# A helical minibinder on the sheet of a cupin domain

A phenylalanine in a loop near the target's N-terminus marked one end of the binding site. From there the site ran across largely hydrophobic strands to an edge carrying charged side chains. The target was a cupin domain-containing protein from Bacteroidota, and the binder was a 90-residue minibinder.

Target sequence: MRCSFIHHGFCSHYVLCLYVTFEPGARSHWHSHPGGQMLLAIGGIGYYQERGKSIQILQKGDVVKCPPNVPHWHGASPAVAFMQVVITPNTATGRVTWMKPVTDMECANVKK

Starting binder sequence: SPNNFFFKGPQFKKFLEGIKEGAKEAGISEKEAFKMVFKVIIVLAKKNKEYEKKNGEPLMTPEEAKEFLKEMKKHDPELAKEFEEVLKKQ

Structure prediction before any mutation:
Amino acid sequence: MRCSFIHHGFCSHYVLCLYVTFEPGARSHWHSHPGGQMLLAIGGIGYYQERGKSIQILQKGDVVKCPPNVPHWHGASPAVAFMQVVITPNTATGRVTWMKPVTDMECANVKK
Amino acid sequence: SPNNFFFKGPQFKKFLEGIKEGAKEAGISEKEAFKMVFKVIIVLAKKNKEYEKKNGEPLMTPEEAKEFLKEMKKHDPELAKEFEEVLKKQ
Repeated sequence: MRCSFIHHGFCSHYVLCLYVTFEPGARSHWHSHPGGQMLLAIGGIGYYQERGKSIQILQKGDVVKCPPNVPHWHGASPAVAFMQVVITPNTATGRVTWMKPVTDMECANVKK
Repeated sequence: SPNNFFFKGPQFKKFLEGIKEGAKEAGISEKEAFKMVFKVIIVLAKKNKEYEKKNGEPLMTPEEAKEFLKEMKKHDPELAKEFEEVLKKQ
């Protein structure tokens, strides 16, 4: 099983600030955040996709601003780990909504 | 956008409370927790022009940047100076 790890950060009623590493090929389920999320790529090669859009390839320095309640997933590329920092504000308005796993076919539909 | 999920007014105060509470829960100092967040905010600010050009909206509005700068000055004057320099280049 491919995994992600939280290295540093903190959680509270109002905000999460987490440093996360995805092993090669590891990916989250589809999910959404009622308060939105900011994602900063700090290393490796990552994938990010909002429902209905193409996959974005993320490298160090790339930023994603995920709108509230938009289903998405993120993870590492098949061969290279991905390291990110996420800030999830406004967590008092609701927690993450977890959805279905990302299929291998969905993940393989990466465009250059 | 007026419905920016970053920070205005009451939401910014709750965000600051959240950092303090998060520090307590993680067993780290408030100084360290704020530094973690502020470093990310500075990086986002450096990317603001590029992001806005590509996406049609900024990562951070000028109003939000002003609020973060005020708070950085209280917690970490050296980071505040760095942030101020980044904002001048905008």

All structures here were predicted, and every verdict on binding was computed from them rather than measured.

The binder laid helix 1 along the target's Phe10 to Val15, helix 2 across the sheet, and the following loop against the target's Lys65. Each step made substitutions in the template, meaning the best design up to that point. Residues below belong to the binder unless assigned to the target.

## The hydrophobic face and its edge strand

The first step was K14L+F15L+M36F. Lys14 had rested on the target's Tyr14, Phe15 on its Val15 and Ile87, and Met36 on its Phe10. Versus the template, the variant was predicted to bind about equally well, and it was not kept. Phe36 extended to the target's Cys17 and Tyr19, while Leu15 no longer reached its Ile87, so a gain may have offset a loss.

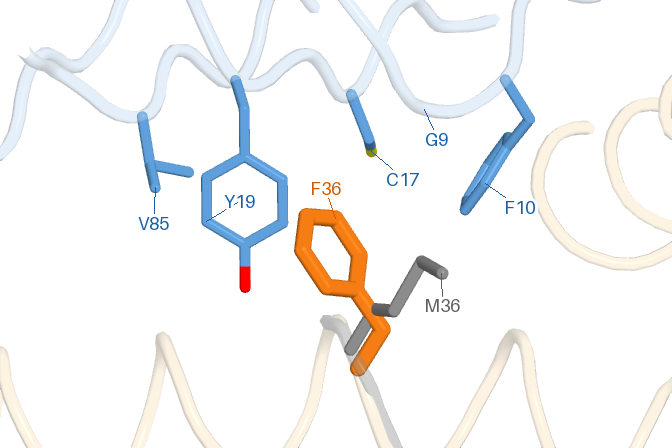
M36F beside the target's Phe10, Cys17 and Tyr19, with the old side chain gray, the new one orange and target residues blue. In every panel, a dashed line is a polar contact in that particular model; the text counts only contacts that most of the models share.

L59F changed the loop after helix 2, where leucine had touched the target's Met38, Val63 and Lys65 and made a backbone hydrogen bond to that lysine. Predicted affinity improved greatly, and this became the template. Phe59 kept those contacts and added the target's Val64, while the distant Met36 gained the target's Gly9, Cys17 and Tyr19. The broader ring probably helped seat this version of the binder on the sheet.

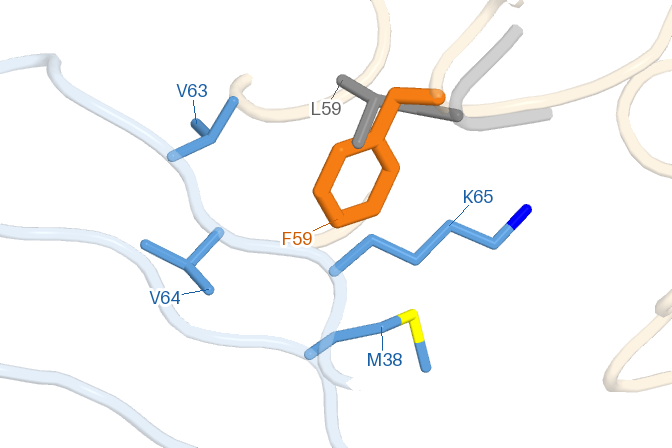
L59F against the target's Met38, Val63, Val64 and Lys65.

P10E+K47H replaced a loop proline with no steady target contact and a helix 2 lysine lying on the target's Gly61 and Val63. As modelled, the pair appeared to enhance binding, and both were carried forward. His47 hydrogen-bonded to the backbone of the target's Gly61, and Glu50 no longer sat near the like charge of the target's Asp62. Either change could have helped, though a contribution from Glu10, still without a steady partner, could not be excluded.

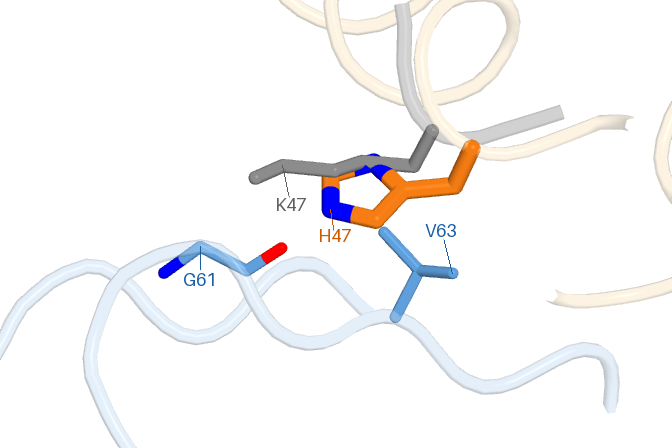
K47H beside the target's Gly61 and Val63.

## The centre of the sheet

F15N, in helix 1, replaced a ring that lay on the target's Val15, Ile87 and Pro89. The variant was predicted to bind far worse than the template and was dropped. Asn15 only grazed the target's Pro89 and Asn90, and Met36 lost the target's Cys17 and Tyr19. A short polar amide was presumably poor cover for this hydrophobic patch.

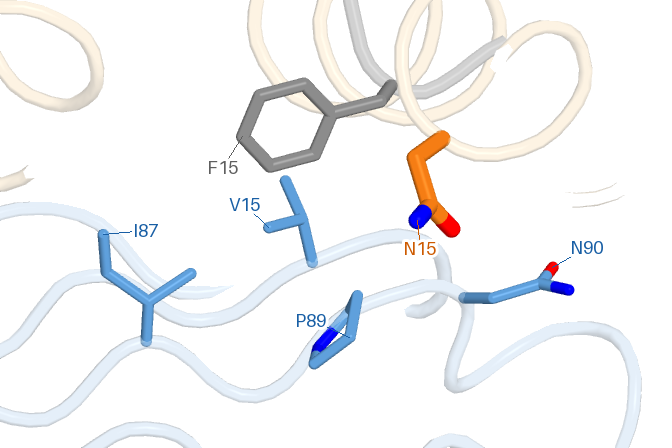
F15N near the target's Val15, Ile87, Pro89 and Asn90.

V37W+I41V altered helix 2, where Val37 had sat against the target's Phe10 and Cys17 and Ile41 had brushed its Met38 and Ile87. Computed affinity weakened sharply, so the template stood. The binder could not be placed reliably, leaving no new contacts to read. Tryptophan may have been too bulky for the valine's space, but the two substitutions were not separated.

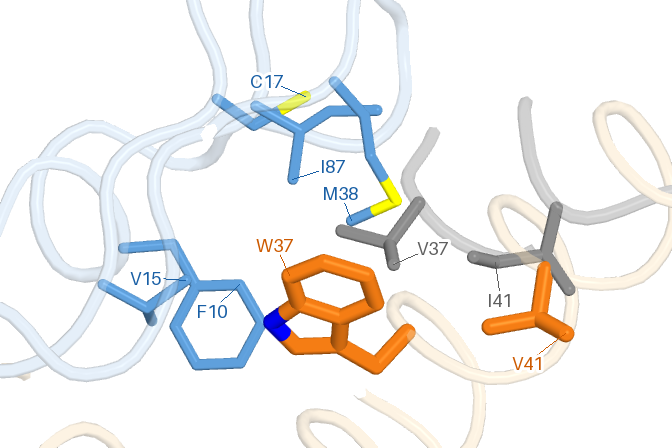
V37W+I41V with the target's Phe10, Cys17, Met38 and Ile87.

## The rim of the site

F5L+A33M changed Phe5, which had reached from the N-terminal loop to the target's Met38 and Lys65, and Ala33, which lay against its Phe10. In the model, the pair appeared to impair binding severely and was discarded. Leu5 had no steady contact, and although Met33 still touched the target's Phe10, Ile19 no longer did. Crowding around that ring was one plausible cause, without either substitution being isolated.

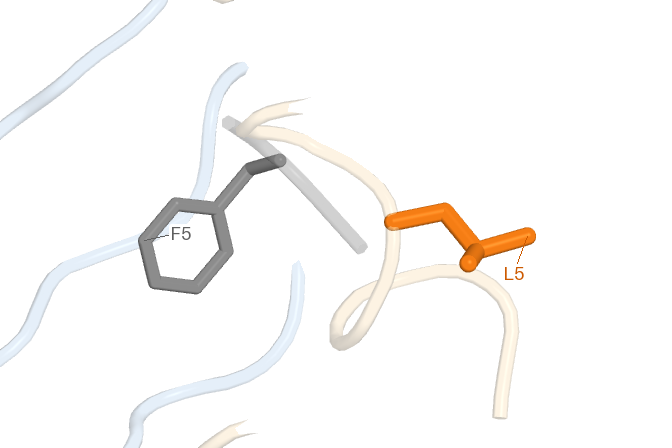
F5L, with the old binder laid onto the new pose and no target residue close enough to draw.

Q11K replaced a helix 1 glutamine resting on the target's Asn90. Against the template, it was predicted to bind far worse and was not kept. The pose shifted, and Lys11 made a salt bridge with the target's Asp62, touched its Gly61 and hydrogen-bonded to the backbone of its Lys60. The new charge seemed to favor a different placement, in which attractive local contacts did not make up for the original fit.

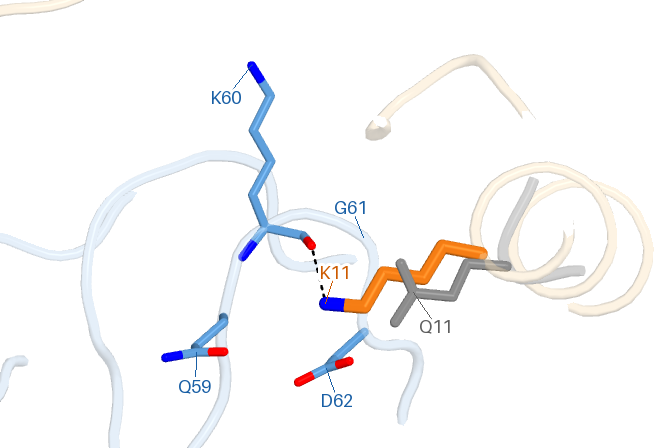
Q11K near the target's Lys60, Gly61 and Asp62, with the old binder laid onto the new pose.

F59L restored the starting leucine where phenylalanine had covered the target's Met38, Val63, Val64 and Lys65. Predicted affinity fell steeply, and the template was unchanged. Leu59 kept the backbone hydrogen bond but lost the target's Met38 and Val64, and Met36 gave up the contacts it had gained with L59F. That symmetry suggested that this loop influenced the seating of helix 2.

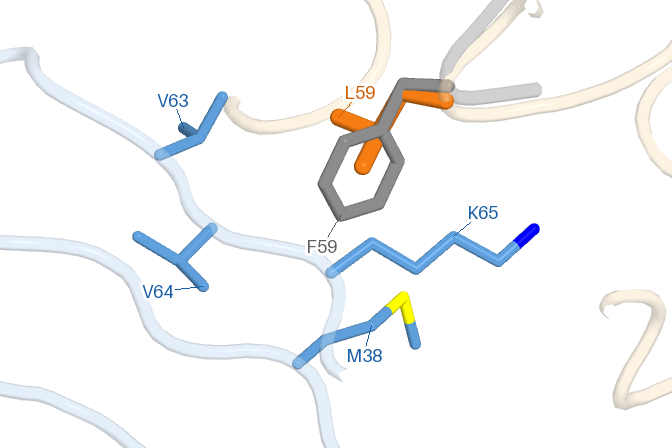
F59L against the target's Met38, Val63, Val64 and Lys65.

## Helix 1 and the target's N-terminal loop

G18K put a side chain on a glycine whose backbone had hydrogen-bonded to the target's Ser12. Modelled binding appeared greatly impaired, and the glycine stayed. Lys18 reached the target's Tyr14, Asn90 and Thr91, while Lys14 lost the target's Tyr14 and Phe15 lost the target's Val15. Glycine probably allowed a close approach of the helix that a long side chain disturbed.

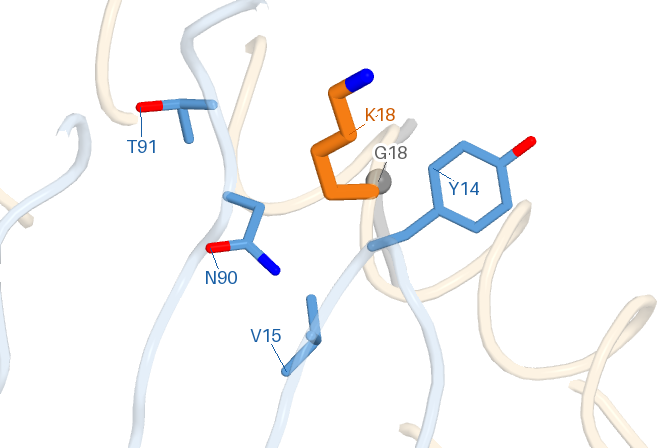
G18K among the target's Tyr14, Val15, Asn90 and Thr91, with the old binder laid onto the new pose.

Q11N+K14S+E21D shortened three side chains along helix 1. Gln11 had touched the target's Asn90, Lys14 its Tyr14, and Glu21 had hydrogen-bonded to the backbone of its His13. This variant was predicted to bind worse than the template and was set aside. Ser14 hydrogen-bonded to the target's Asn90 and Asp21 met its Tyr14, but Gly18 lost its backbone bond and Ile19 left the target's Phe10. The helix had probably slipped against the loop.

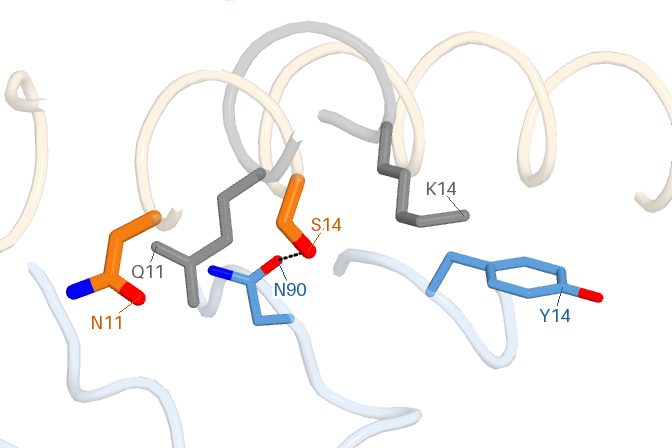
Q11N+K14S beside the target's Tyr14 and Asn90.

## Helix 2 from end to end

A33K+Y51E introduced charges at two distant sites on helix 2, where Ala33 had touched the target's Phe10 and Tyr51 its Lys65. Computed affinity weakened greatly, and neither was retained. Lys33 still met the target's Phe10, but Glu51 found no steady partner, despite being opposite in charge to the target's Lys65. Lost aromatic packing or added bulk at position 33 could each have been responsible.

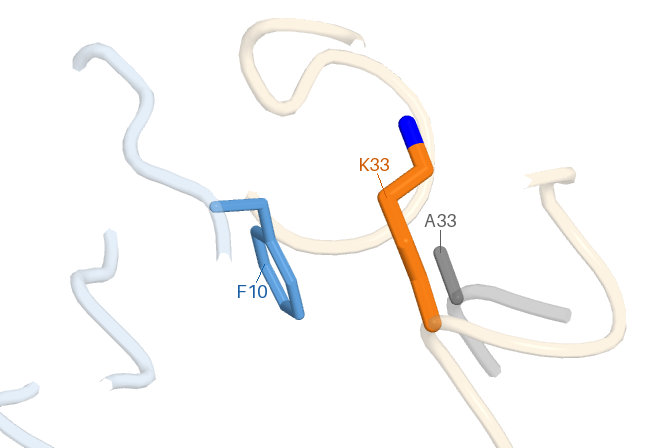
A33K beside the target's Phe10.

Next came K14E+N55E+F59A. Lys14 had lain on the target's Tyr14, Asn55 had lacked a steady contact, and Phe59 had covered the target's Met38 and Val63 to Lys65. In the model, the combination appeared to enhance binding, and it became the template.

Glu55 formed a salt bridge with the target's Lys53, and Glu14 stayed on its Tyr14. Ala59 kept only the backbone hydrogen bond, while Tyr51 gained a bond to the backbone of the target's Lys65 and Val37 reached its Ile87. The new interactions may have outweighed the loss of the ring, though no single substitution could take the credit. Phenylalanine had outperformed leucine at position 59, yet it was dispensable in this company.

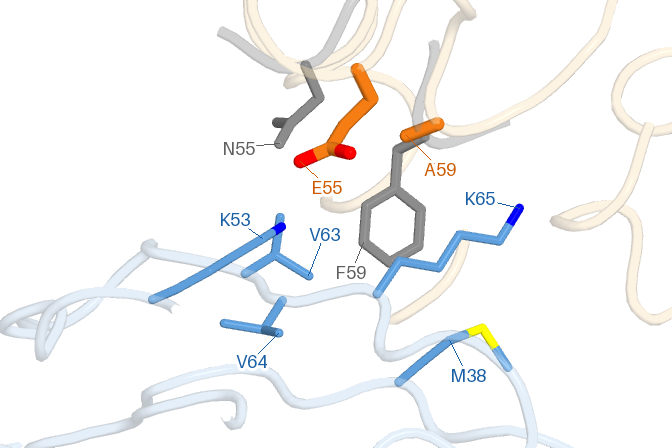
N55E+F59A with the target's Met38, Lys53 and Val63 to Lys65.

V40F+I41W enlarged two residues in the middle of helix 2. Val40 had sat on the target's Leu40, Val85 and Ile87, and Ile41 on its Met38. Versus the new template, the pair was predicted to bind far worse and was dropped. Both rings touched more of the sheet, but Phe15 lost the target's Ile87 and Val37 lost the target's Cys17. The extra bulk likely displaced neighbours that had already fitted well.

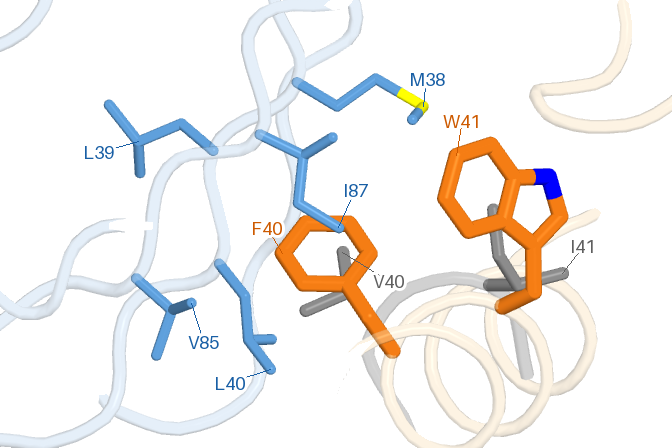
V40F+I41W over the target's Met38, Leu39, Leu40, Val85 and Ile87.

In E32D+Y51R+E64D, the two glutamates had only skimmed the target's His8 and Lys65, respectively, whereas Tyr51 had lain along that lysine and bonded to its backbone. Predicted affinity dropped sharply, leaving the template in place. Neither aspartate held a steady contact, and Arg51 touched the lysine without the hydrogen bond. Losing that bond while bringing like charges together was a plausible cause, although the accompanying substitutions may have mattered.

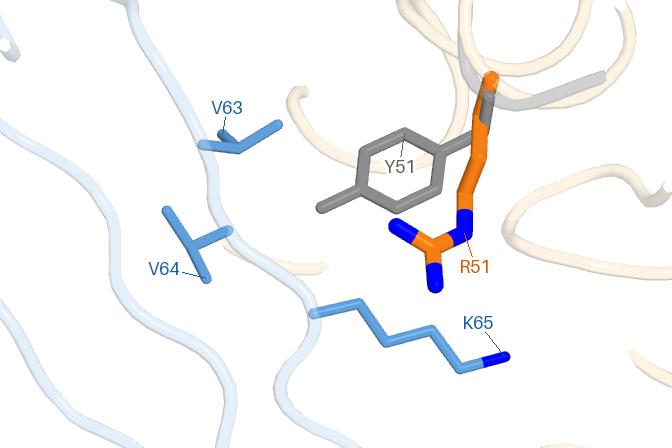
Y51R beside the target's Val63, Val64 and Lys65.

E21G+M36N+Y51M replaced Glu21 on the target's Ser12, Met36 among its His8, Phe10 and Tyr19, and Tyr51 on its Lys65. Modelled together, they appeared to impair binding severely and were not kept. No dependable placement emerged, so contacts could not explain the result. On general grounds, glycine could have loosened helix 1, asparagine suited aromatic surroundings poorly, and methionine lacked tyrosine's hydroxyl.

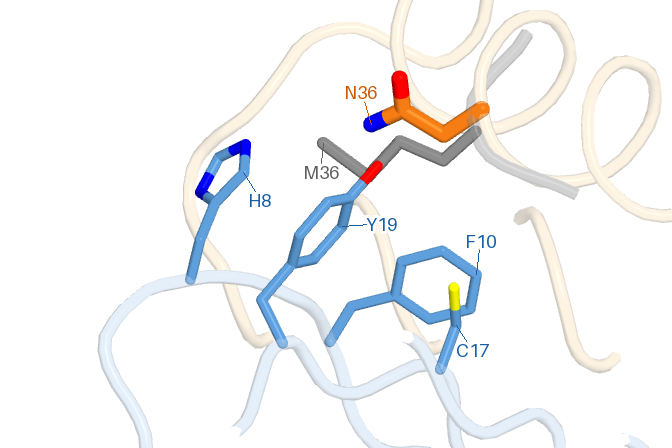
M36N among the target's His8, Phe10, Cys17 and Tyr19, with the variant laid onto the earlier design's pose.

## The binder's loops and helix 1

N3Y+I28F put rings in two loops, where Asn3 had grazed the target's Lys65 and Ile28 its Phe10. Relative to the template, the variant was predicted to bind worse and was discarded. Tyr3 lay on the target's Lys65 and Pro67, with a backbone bond to the lysine, and Phe28 covered the target's His8 to Phe10. However, Met36 lost the target's His8, and Val37 lost the target's Phe10 and Cys17. Peripheral gains may have come at the expense of helix 2.

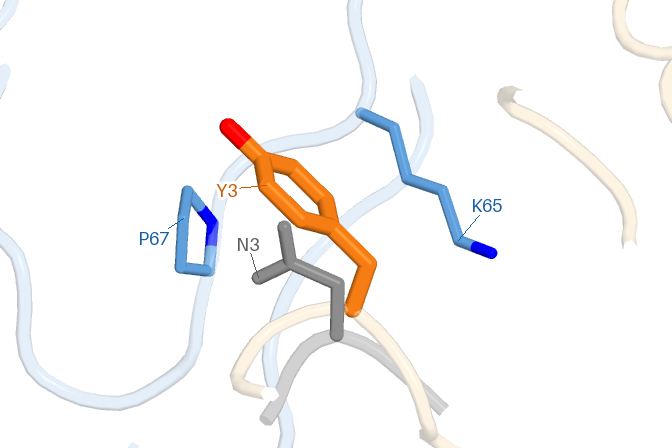
N3Y beside the target's Lys65 and Pro67.

F5Y+A23R changed Phe5, by then resting on the target's Gly36, Lys65, Pro67 and Pro68, and Ala23, which had just reached its Phe10. Computed affinity was left about as it was, and so was the template. Tyr5 merely brushed the target's Lys65, and Arg23 its Phe10. The packing at position 5 apparently contributed little, or new contacts from Ile28 to the target's His8 and Gly9 compensated.

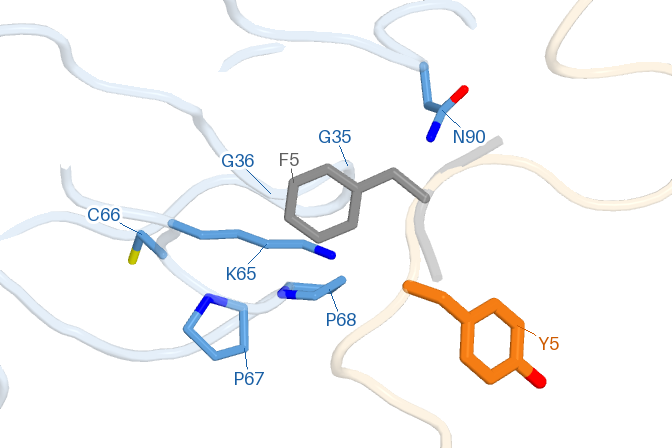
F5Y near the target's Gly36, Lys65, Pro67 and Pro68.

F5L+A26R replaced the same phenylalanine along with an alanine lying on the target's Phe10. In the model, binding appeared essentially unaffected, and the pair was not adopted. Leu5 again had no steady contact, while Arg26 stayed on the target's Phe10 and hydrogen-bonded to the backbone of its Gly9. This cast suspicion on A33M in the earlier pairing with F5L, although the template differed and Arg26 might have masked a loss.

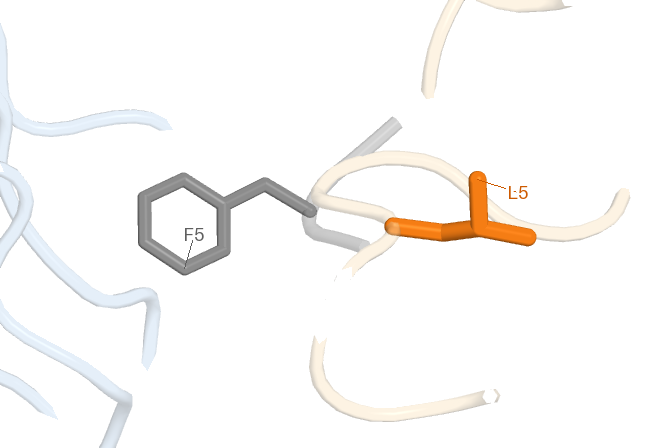
F5L, shown with the old binder laid onto the new pose and no target residue within drawing distance.

E14K+G18Y changed Glu14, which had rested on the target's Tyr14, and Gly18, with its backbone bond to the target's Ser12. The variant was predicted to bind far worse than the template and was dropped. Its position on the target was too uncertain to assign contacts. Since earlier templates had accommodated Lys14, and G18K alone had been costly, bulk at position 18 was the likelier cause.

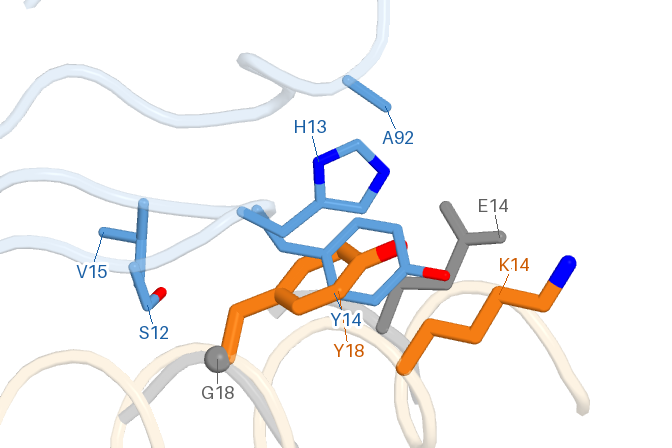
E14K+G18Y near the target's Ser12, His13, Tyr14 and Val15, with the variant laid onto the earlier design's pose.

## The whole interface

The best design overall was the template established by K14E+N55E+F59A, which differed from the start by P10E+K14E+K47H+N55E+L59A. It was predicted to bind far better than the starting binder, and its interface was modelled with confidence.

Final binder sequence: SPNNFFFKGEQFKEFLEGIKEGAKEAGISEKEAFKMVFKVIIVLAKHNKEYEKKEGEPAMTPEEAKEFLKEMKKHDPELAKEFEEVLKKQ

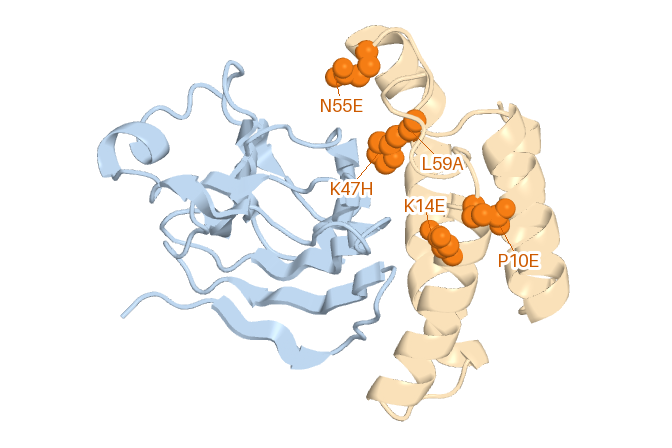
The final complex, with the target pale blue, the binder pale orange and side chains that differ from the start as orange spheres.

The predictions favored a closely fitted hydrophobic centre. Phe15 covered the target's Val15, Ile87 and Pro89, and Met36 lay among its His8, Phe10 and Tyr19. The modest aliphatic side chains of Val37, Val40, Ile41, Val43 and Leu44 lined the sheet, though the last two were never varied. Along helix 1, the models preferred glycine at position 18 and neutral glutamine at position 11.

At the edge, they favored tyrosine at position 51 and a backbone hydrogen bond from position 59, both directed at the target's Lys65. Histidine at position 47 and a glutamate at position 55, facing the target's Lys53, each arrived in favorable combinations. Position 59 did better with phenylalanine than leucine, but alanine served alongside Glu14 and Glu55.

The clearest things to avoid, on these predictions, were a small polar residue at position 15, a large side chain at position 18 and lysine at position 11. Combined substitutions also argued against large rings at positions 37, 40 and 41, against enlarging Ala33, and against replacing Tyr51. Extra contacts brought no predicted benefit when they disturbed the packing already in place across the sheet.